Tuning a minibinder against a streptococcal DUF3850 protein

The target is a DUF3850 domain-containing protein from Streptococcus, and the sequence used here may be just one domain of it.

Target sequence: MKKHDLKCHPQYFEAIKNGLKTFECRYNDRGFQVGDQLILREYDSQLGYSGRVLTKTVTYILSDFIGLTDNFVILSLDENSRK

The binding site includes a strand surface carrying Phe23, Cys25, Tyr60, Leu62, Ile74 and Ser76. The target also contributes a helix bearing Gln11, Tyr12 and Ala15, a loop from Leu20 to Thr22, and another loop containing Phe65, Ile66 and Leu68.

The binder has 68 residues and three helices, and it starts as: DKELEKKVKKMNAEETLSSIDLLQRLRENVIENYKLGLLDVSPEVFKRIVATLSAIIAYAKREYKKKQ

Computed backbone of the complex, before any changes:
């Protein structure tokens, strides 16, 4: 199990916090694996870090999209960090 | 996604049904977030993500029927 520290734009951070967004779409430059934790730090390019943080567990990884050659992955996130 | 299909094939019926539910929820959530501007990808990339999810769900449903 690894922990990945990631900057998260305020709009996406709020959506994940409120349960509206249950995934992240990221370039897989870190070797994400199911069971890893994402430490999502709210970050704005003008204001910097707000100090708000979300910790989510990766429950699924969707890769090798039909017709795609990029290293983009969809990381499904645990809706409840206690699960 | 050959690794995910391989994983589904080894699951029991209950695990397979749970995986179908989770994948369906993910597909719906991806679509909803794209419509709201919370998934910053091209329409082509979006369509391919949805197509991949749909294919995996269909495969998992076929596997579930075999395990009943």
């Amino acid at each position: 199990m690894k922990k990945h520290d990631l900057k998260c734009h305020p709009q996406y951070f709020e959506a994940i916090k409120n349960g509206l967004k249950t995934f992240e779409c990221r370039y897989n430059d870190r070797g994400f694996q199911v069971g890893d934790q994402l430490i999502l730090r709210e970050y704005d390019s003008q204001l910097g870090y707000s100090g708000r943080v979300l910790t989510k567990t990766v429950t699924y990884i969707l890769s090798d999209f039909i017709g795609l050659t990029d290293n983009f992955v969809i990381l499904s996130l645990d809706e409840n960090s206690r699960k | 996604d050959k690794e995910l299909e391989k994983k589904v094939k080894k699951m029991n019926a209950e695990e397979t049904l749970s995986s179908i539910d989770l994948l369906q929820r993910l597909r719906e959530n991806v679509i909803e977030n794209y419509k709201l501007g919370l998934l910053d990808v091209s329409p082509e990339v979006f369509k391919r993500i949805v197509a991949t999810l749909s294919a995996i769900i269909a495969y998992a449903k076929r596997e579930y029927k075999k395990k009943q």

Each mutant is compared with the reference, meaning the best design so far, and all substitutions are in the binder. The structures and effects on binding are a prediction model's plausible guesses, not measurements.

1. N29S changes a helix 2 asparagine that hydrogen-bonds to target Leu20 and Thr22, and I56R replaces a helix 3 isoleucine with no steady contact. Predicted binding improves, and this mutant becomes the reference. Ser29 keeps the same bonds, while Arg56 hydrogen-bonds to target Tyr60 and rests against Leu62. The arginine's long reach may explain the gain, though neither substitution is tested alone.

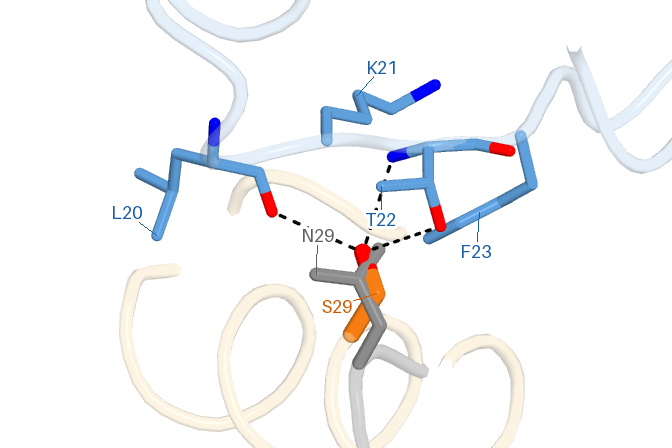
N29S beside target Leu20, Thr22 and Phe23, with the old side chain gray, the new one orange and the target's residues blue. Each close-up shows one of several predicted models, with close polar atoms joined by dashes; a bond that most other predictions lack is treated as absent in the text.

2. L23F and L26I alter two helix 2 leucines. Both touch target Tyr60, and the second also meets Phe23, Ile74 and Ser76. The predicted outcome is a large loss of affinity. Phe23 of the binder adds target Leu62, but Ile26 trades all its former partners for that same residue. Branching close to the backbone may keep isoleucine from sitting where leucine does.

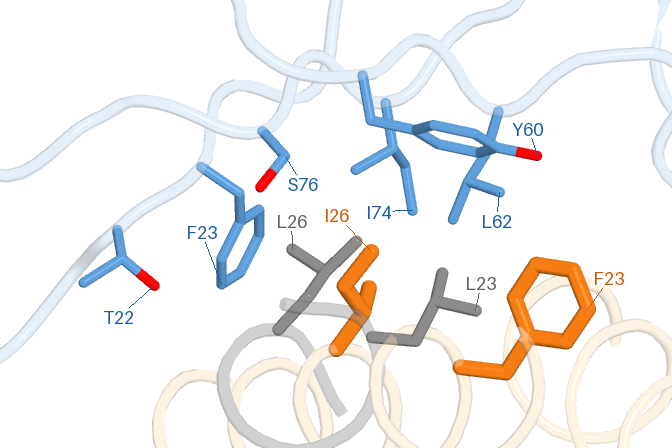
L26I and L23F with target Phe23, Tyr60, Leu62, Ile74 and Ser76.

3. V30Q replaces a helix 2 valine lying against target Phe23, D40Y a loop aspartate grazing target Tyr12, and R56L the arginine bonded to target Tyr60. Relative to the reference, the mutant is predicted to strongly disfavor complex formation. It cannot be placed reliably on the target, so its contacts are unknown. A polar group on a greasy patch and the removal of arginine's bonding group are both possible causes.

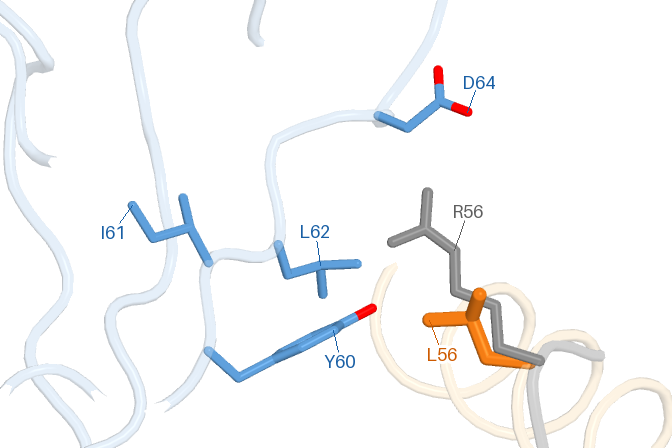
R56L, overlaid on the earlier design's pose, near target Tyr60 and Leu62.

4. S19L changes a helix 2 serine with no steady contact. N33T, further along, removes an asparagine bonded to the backbone of target Leu20, and L39F enlarges a loop leucine touching target Phe23 and Cys25. Modelled binding improves, and all three enter the reference. Leu19 reaches target Tyr60, Thr33 lies against target Leu20 and Lys21, and Phe39 keeps the leucine's partners. Added nonpolar surface probably outweighs the lost hydrogen bond.

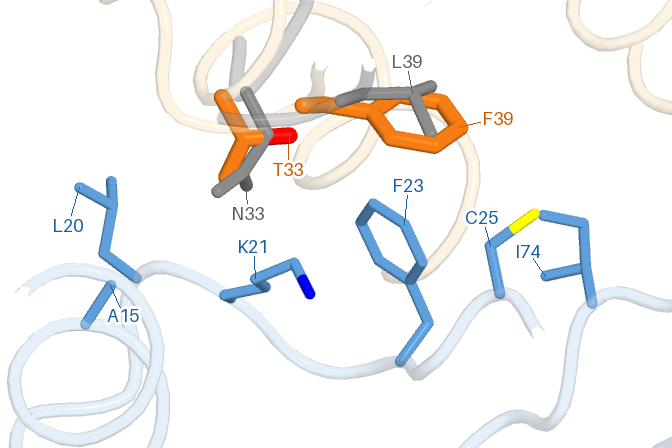
N33T and L39F with target Leu20, Lys21, Phe23 and Cys25.

5. L23W and V30F enlarge helix 2 residues that touch target Tyr60 and Phe23, respectively, while G37S changes a loop glycine with no steady partner. The computed outcome is a loss of affinity. Trp23 hydrogen-bonds to target Tyr60, Phe30 adds target Ile74, and Ser37 brushes the target's helix. However, binder Leu19 loses target Tyr60 and binder Leu22 loses target Thr59, suggesting that the large rings displace existing packing.

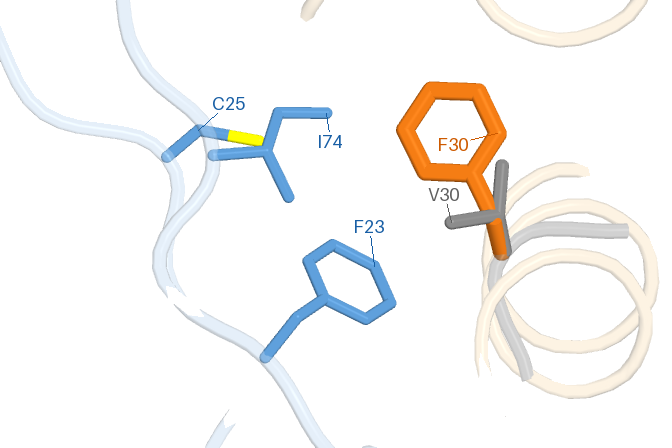
V30F with target Phe23, Cys25 and Ile74.

6. L26V shortens the leucine spanning target Phe23, Ile74 and Ser76. F39I removes the ring beside target Phe23 and Cys25, and T52Y enlarges a helix 3 threonine grazing target Leu62 and Phe65. In the model, the trio strongly disfavors complex formation. Ile39 keeps its partners and Tyr52 makes fuller contact, but Val26 retains only target Ser76, making lost packing there the likeliest cause.

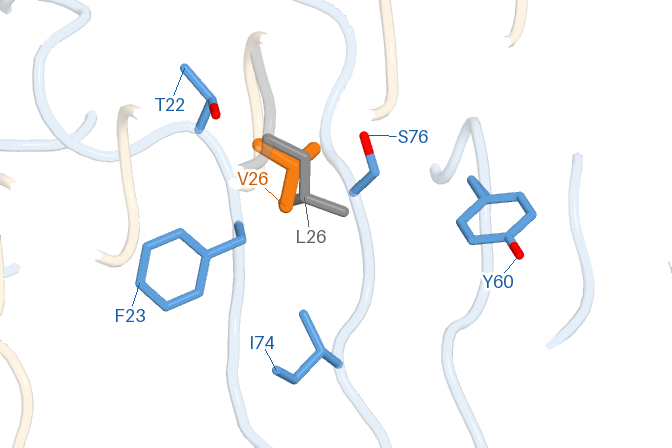
L26V with target Phe23, Ile74 and Ser76.

7. L22V, R25Q and T33Q all lie in helix 2, where the leucine touches target Thr59 and Tyr60, the arginine grazes Thr22, and the threonine meets Leu20 and Lys21. Predicted binding deteriorates sharply. Gln25 contacts target Thr22 and Glu79, and Gln33 bonds to the backbone of target Leu20, but Val22 loses target Tyr60. That gap, or the removal of a positive charge near the glutamate, could be responsible.

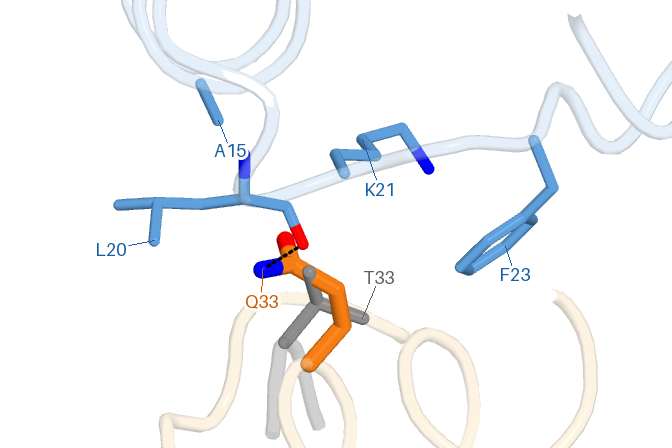
T33Q with target Leu20, Lys21 and Phe23.

8. L22R changes the same leucine, L36F replaces a helix 2 leucine touching target Leu20, and R48N shortens a helix 3 arginine bonded to the backbone of target Ile66. The expected outcome is a loss of affinity. Arg22 loses target Tyr60, Phe36 has no steady partner, and Asn48 only skims target Phe65 and Ile66. Contact thins at all three positions, so any could contribute.

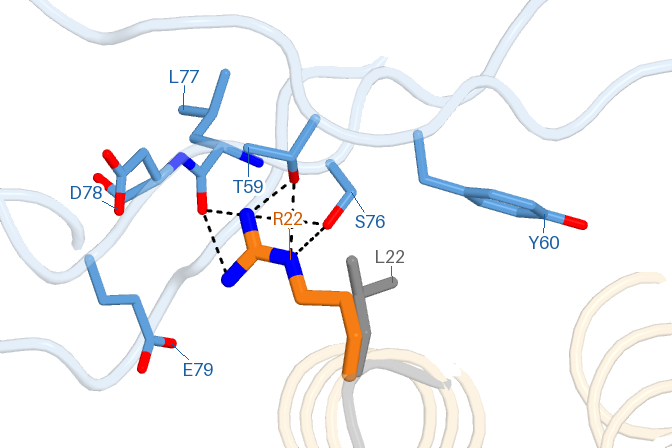
L22R with target Thr59, Tyr60 and Glu79.

9. F39Y adds a hydroxyl to the ring beside target Phe23 and Cys25, R48K changes the arginine on target Ile66, and I49F enlarges a helix 3 isoleucine touching target Phe65 and Ile74. The combination is predicted to strongly disfavor complex formation. No trustworthy bound arrangement emerges. Crowding by Phe49 is conceivable, but there are no contacts to confirm it.

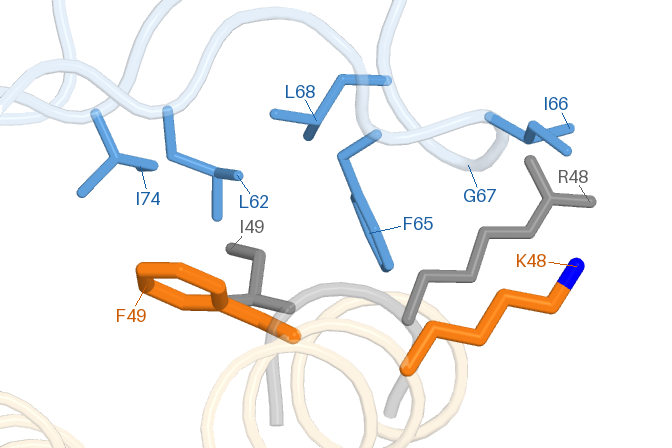
I49F and R48K with target Phe65, Ile66 and Ile74.

10. D1S changes the binder's first residue, which has no steady contact, and L4H a helix 1 leucine grazing target Tyr60. S29N restores asparagine where serine bonds to target Leu20 and Thr22. Computed binding improves, making this the reference. Ser1 and His4 gain no contacts, while Asn29 keeps the bonds and adds target Lys21. Binder Leu38 also settles against target Ala15 and Leu20, so a closer fit around this target loop may be the reason.

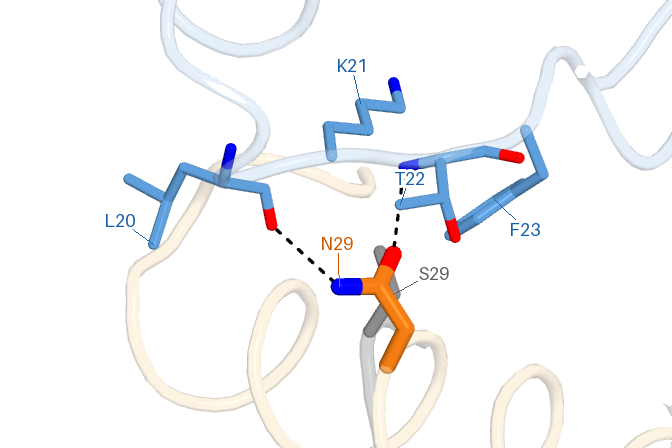
S29N with target Leu20, Lys21, Thr22 and Phe23.

11. L38A trims the loop leucine on target Ala15 and Leu20. F39Y alters its neighbor, which now touches target Phe23, Cys25 and Ile74, and R48I replaces the arginine on target Ile66. The predicted outcome is a large loss of affinity. Ala38 makes only glancing contacts, Tyr39 shifts to target Lys21 and Phe23, and Ile48 moves to target Phe65 and Leu68. Looser packing by the binder's loop seems a likely cause, and binder Arg56 also loses its bond to target Tyr60.

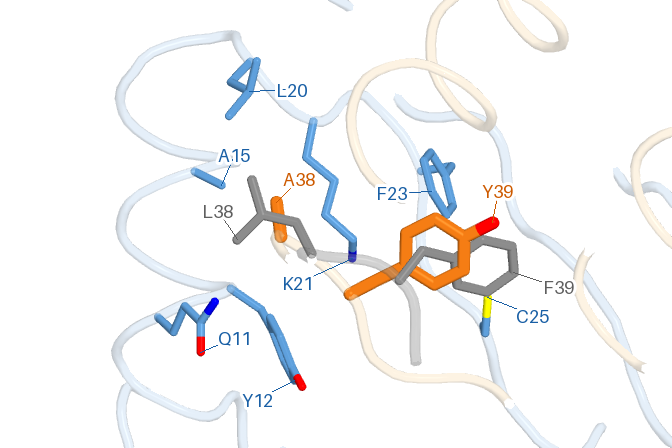
L38A and F39Y with target Ala15, Leu20, Phe23 and Cys25.

12. L23W and R48Y put rings in place of residues touching target Tyr60 and Ile66, respectively. R56G removes a side chain that contacts target Leu62 and bonds to Tyr60 and the Ser63 backbone. In the model, this disfavors complex formation. Trp23 bonds to target Tyr60 and Tyr48 keeps target Ile66, but Gly56 has no steady contact. Losing the arginine plausibly matters, and glycine may also loosen helix 3.

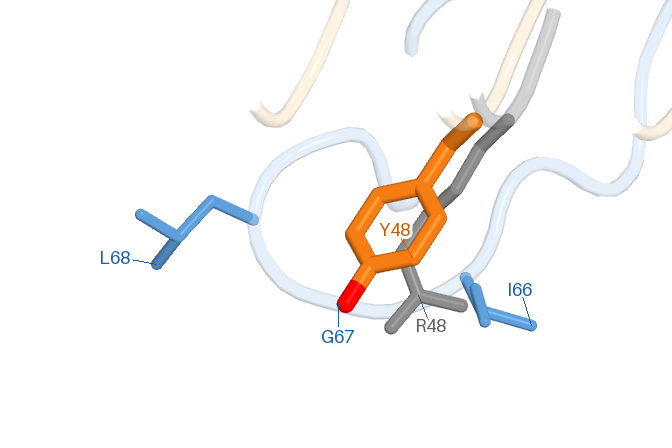
R48Y with target Ile66, Gly67 and Leu68.

13. L26V changes the leucine on target Phe23, Ile74 and Ser76, while V30M lengthens the valine on target Phe23. Modelled binding deteriorates greatly. Met30 reaches target Ile74, but Val26 merely brushes target Ser76. A longer side chain one turn away apparently cannot make up for the missing leucine.

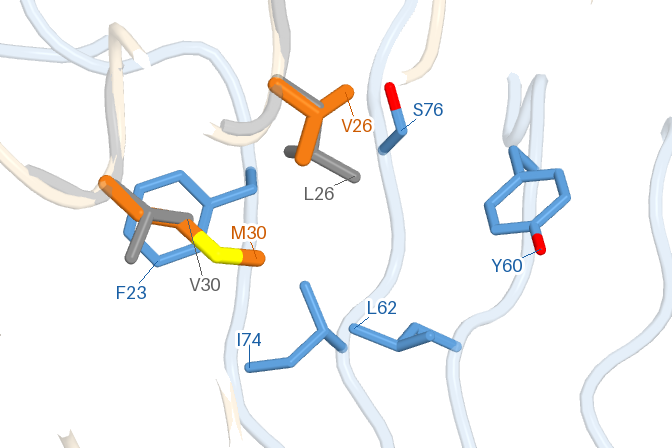
L26V and V30M with target Phe23, Ile74 and Ser76.

14. L22M changes the leucine on target Thr59 and Tyr60, L26I the leucine on target Phe23, Ile74 and Ser76, and R56L the arginine bonded to target Tyr60 and Ser63. The computed outcome is a loss of affinity. Met22 keeps only target Tyr60, Ile26 meets target Tyr60 and Ser76, and Leu56 hardly reaches the surface. Lost hydrophobic packing and lost hydrogen bonds probably both count.

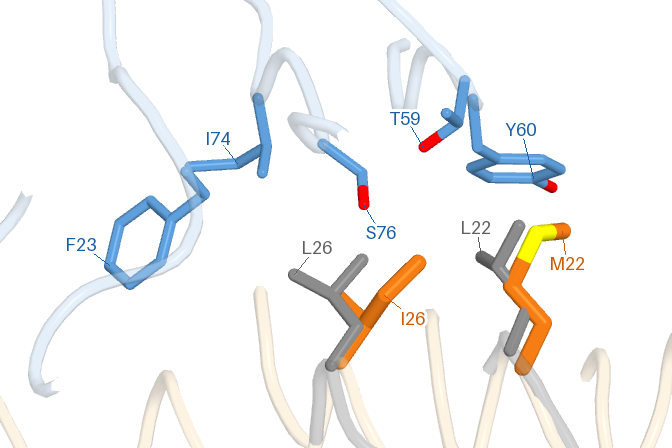
L26I and L22M with target Phe23, Thr59, Tyr60 and Ile74.

15. N29F replaces the asparagine bonded to target Leu20 and Thr22, V30A trims the valine on target Phe23, and R48K changes the arginine on target Ile66. The mutant is expected to strongly disfavor complex formation. Lys48 keeps its partner, but Phe29 makes no hydrogen bonds and Ala30 scarcely touches the target. Binder Leu38 also loses its hold. The target's loop backbone seems to need a polar partner.

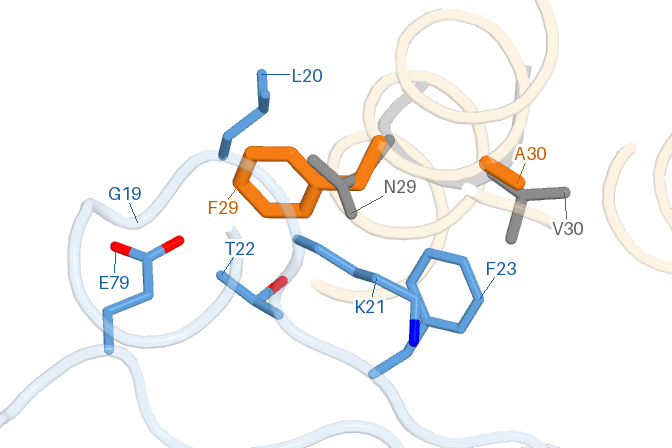
N29F and V30A with target Leu20, Thr22 and Phe23.

16. E32F replaces a helix 2 glutamate grazing target Leu20, and F39Y modifies the ring on target Phe23, Cys25 and Ile74. Predicted binding remains comparable, and the reference stays. Phe32 takes up target Leu20 as binder Leu36 lets go, and Tyr39 loses only target Ile74. The hydroxyl looks tolerable, which points toward its companion substitutions in mutants 9 and 11.

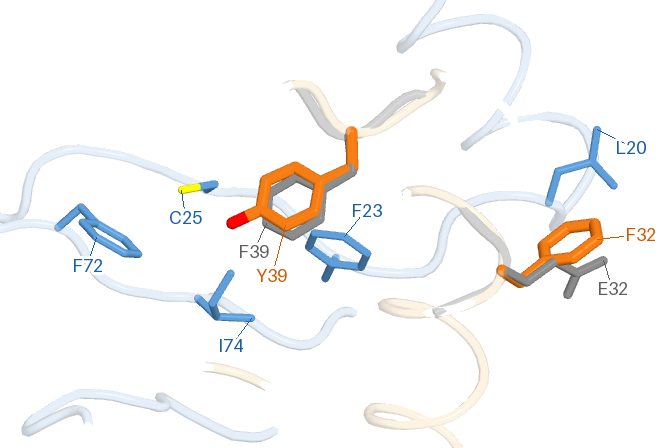
F39Y and E32F with target Leu20, Phe23, Cys25 and Ile74.

17. L23M and V30M change residues touching target Tyr60 and Phe23, respectively, and E32R reverses the charge beside target Leu20. The predicted outcome is essentially unchanged affinity, so none is kept. Both methionines retain those partners, Met30 adds target Ile74, and Arg32 leans on target Leu20. Flexible chains seem to fit here, which further implicates L26V in mutant 13.

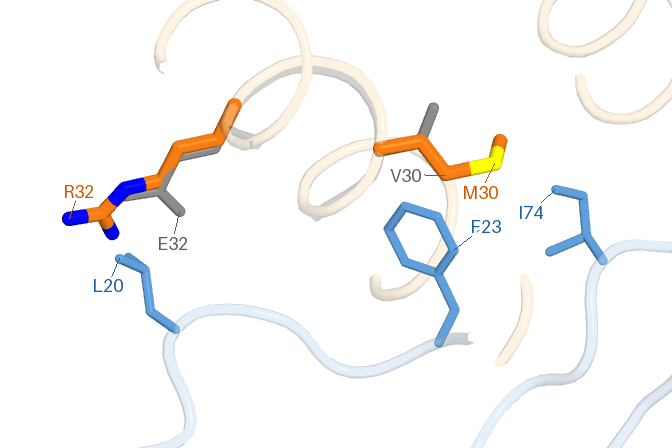
V30M and E32R with target Leu20, Phe23 and Ile74.

18. N29D puts a charge where asparagine bonds to target Leu20 and Thr22, L38E does so where leucine touches target Ala15 and Leu20, and R48S shortens the arginine on target Ile66. In the model, this disfavors complex formation. Glu38 bonds to target Gln11 and Ser48 to the backbone of target Ile66. Asp29, however, loses the backbone bonds and sits near target Glu79, so a missing hydrogen-bond donor and charge repulsion are plausible causes.

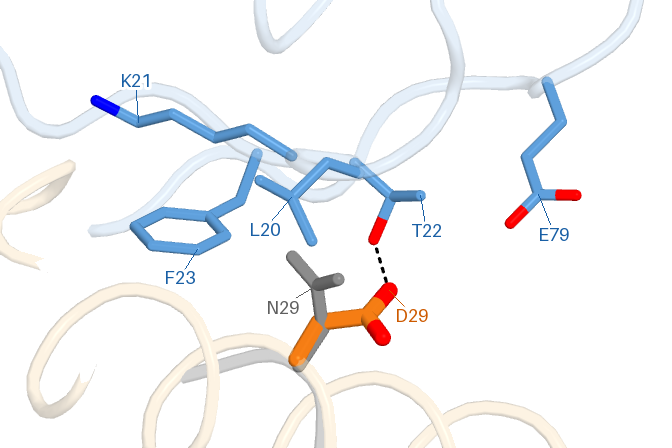
N29D with target Leu20, Thr22 and Glu79.

19. S18A in helix 2 and Y59F in helix 3 change residues with no steady contact, while R48A trims the arginine on target Ile66. Computed binding remains comparable, and the reference stays. Ala18 and Phe59 still lack steady partners, and Ala48 touches target Leu68 instead. The arginine at position 48 appears dispensable.

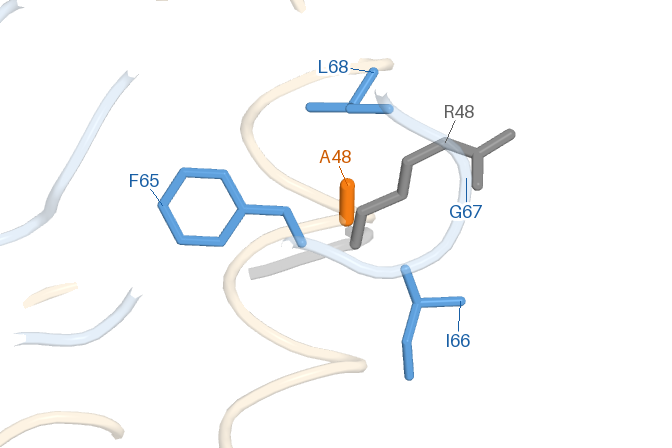
R48A with target Phe65, Ile66 and Leu68.

The best design is mutant 10, which has a confidently modelled interface and is predicted to bind far better than the start. It carries D1S, L4H, S19L, N33T, L39F and I56R, with position 29 back at asparagine.

Final sequence: SKEHEKKVKKMNAEETLSLIDLLQRLRENVIETYKLGLFDVSPEVFKRIVATLSARIAYAKREYKKKQ

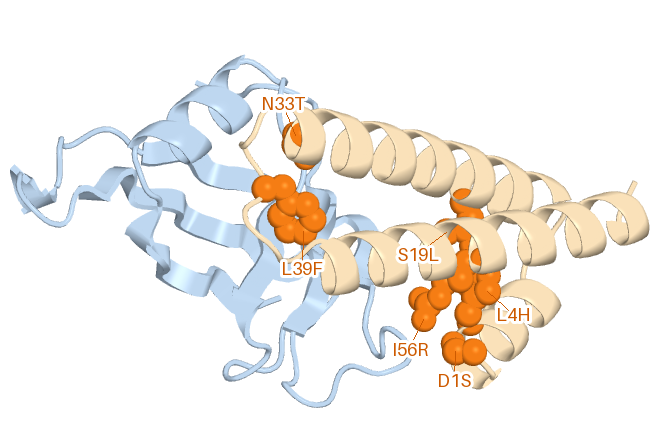
The final complex, with the target pale blue, the binder pale orange and side chains that differ from the start as orange spheres.

Because substitutions always come in groups, the preferences of single positions are inferences. The predictions favor a hydrophobic face on helix 2, centered on binder Leu26 against target Phe23, Ile74 and Ser76. Binder Leu19, Leu22 and Leu23 gather around target Tyr60, while valine or methionine at position 30 covers target Phe23. In the binder's loop, Leu38 and an aromatic residue at 39 extend this surface, and in helix 3, Val45, Ile49 and Leu53 meet target Leu68, Phe65 and Leu62, respectively.

The predictions also favor polar anchors: a neutral hydrogen-bond donor at binder position 29, preferably asparagine, for the backbone of target Leu20 and Thr22, and arginine at 56 for target Tyr60 and Ser63. Binder positions 18, 32, 48 and 59 look more forgiving. The changes to avoid are those that accompany weaker predicted binding: valine or isoleucine at 26, an acid or a ring at 29, large aromatics at 23, 30 or 49, and replacement of binder Leu22, Leu38 or Arg56.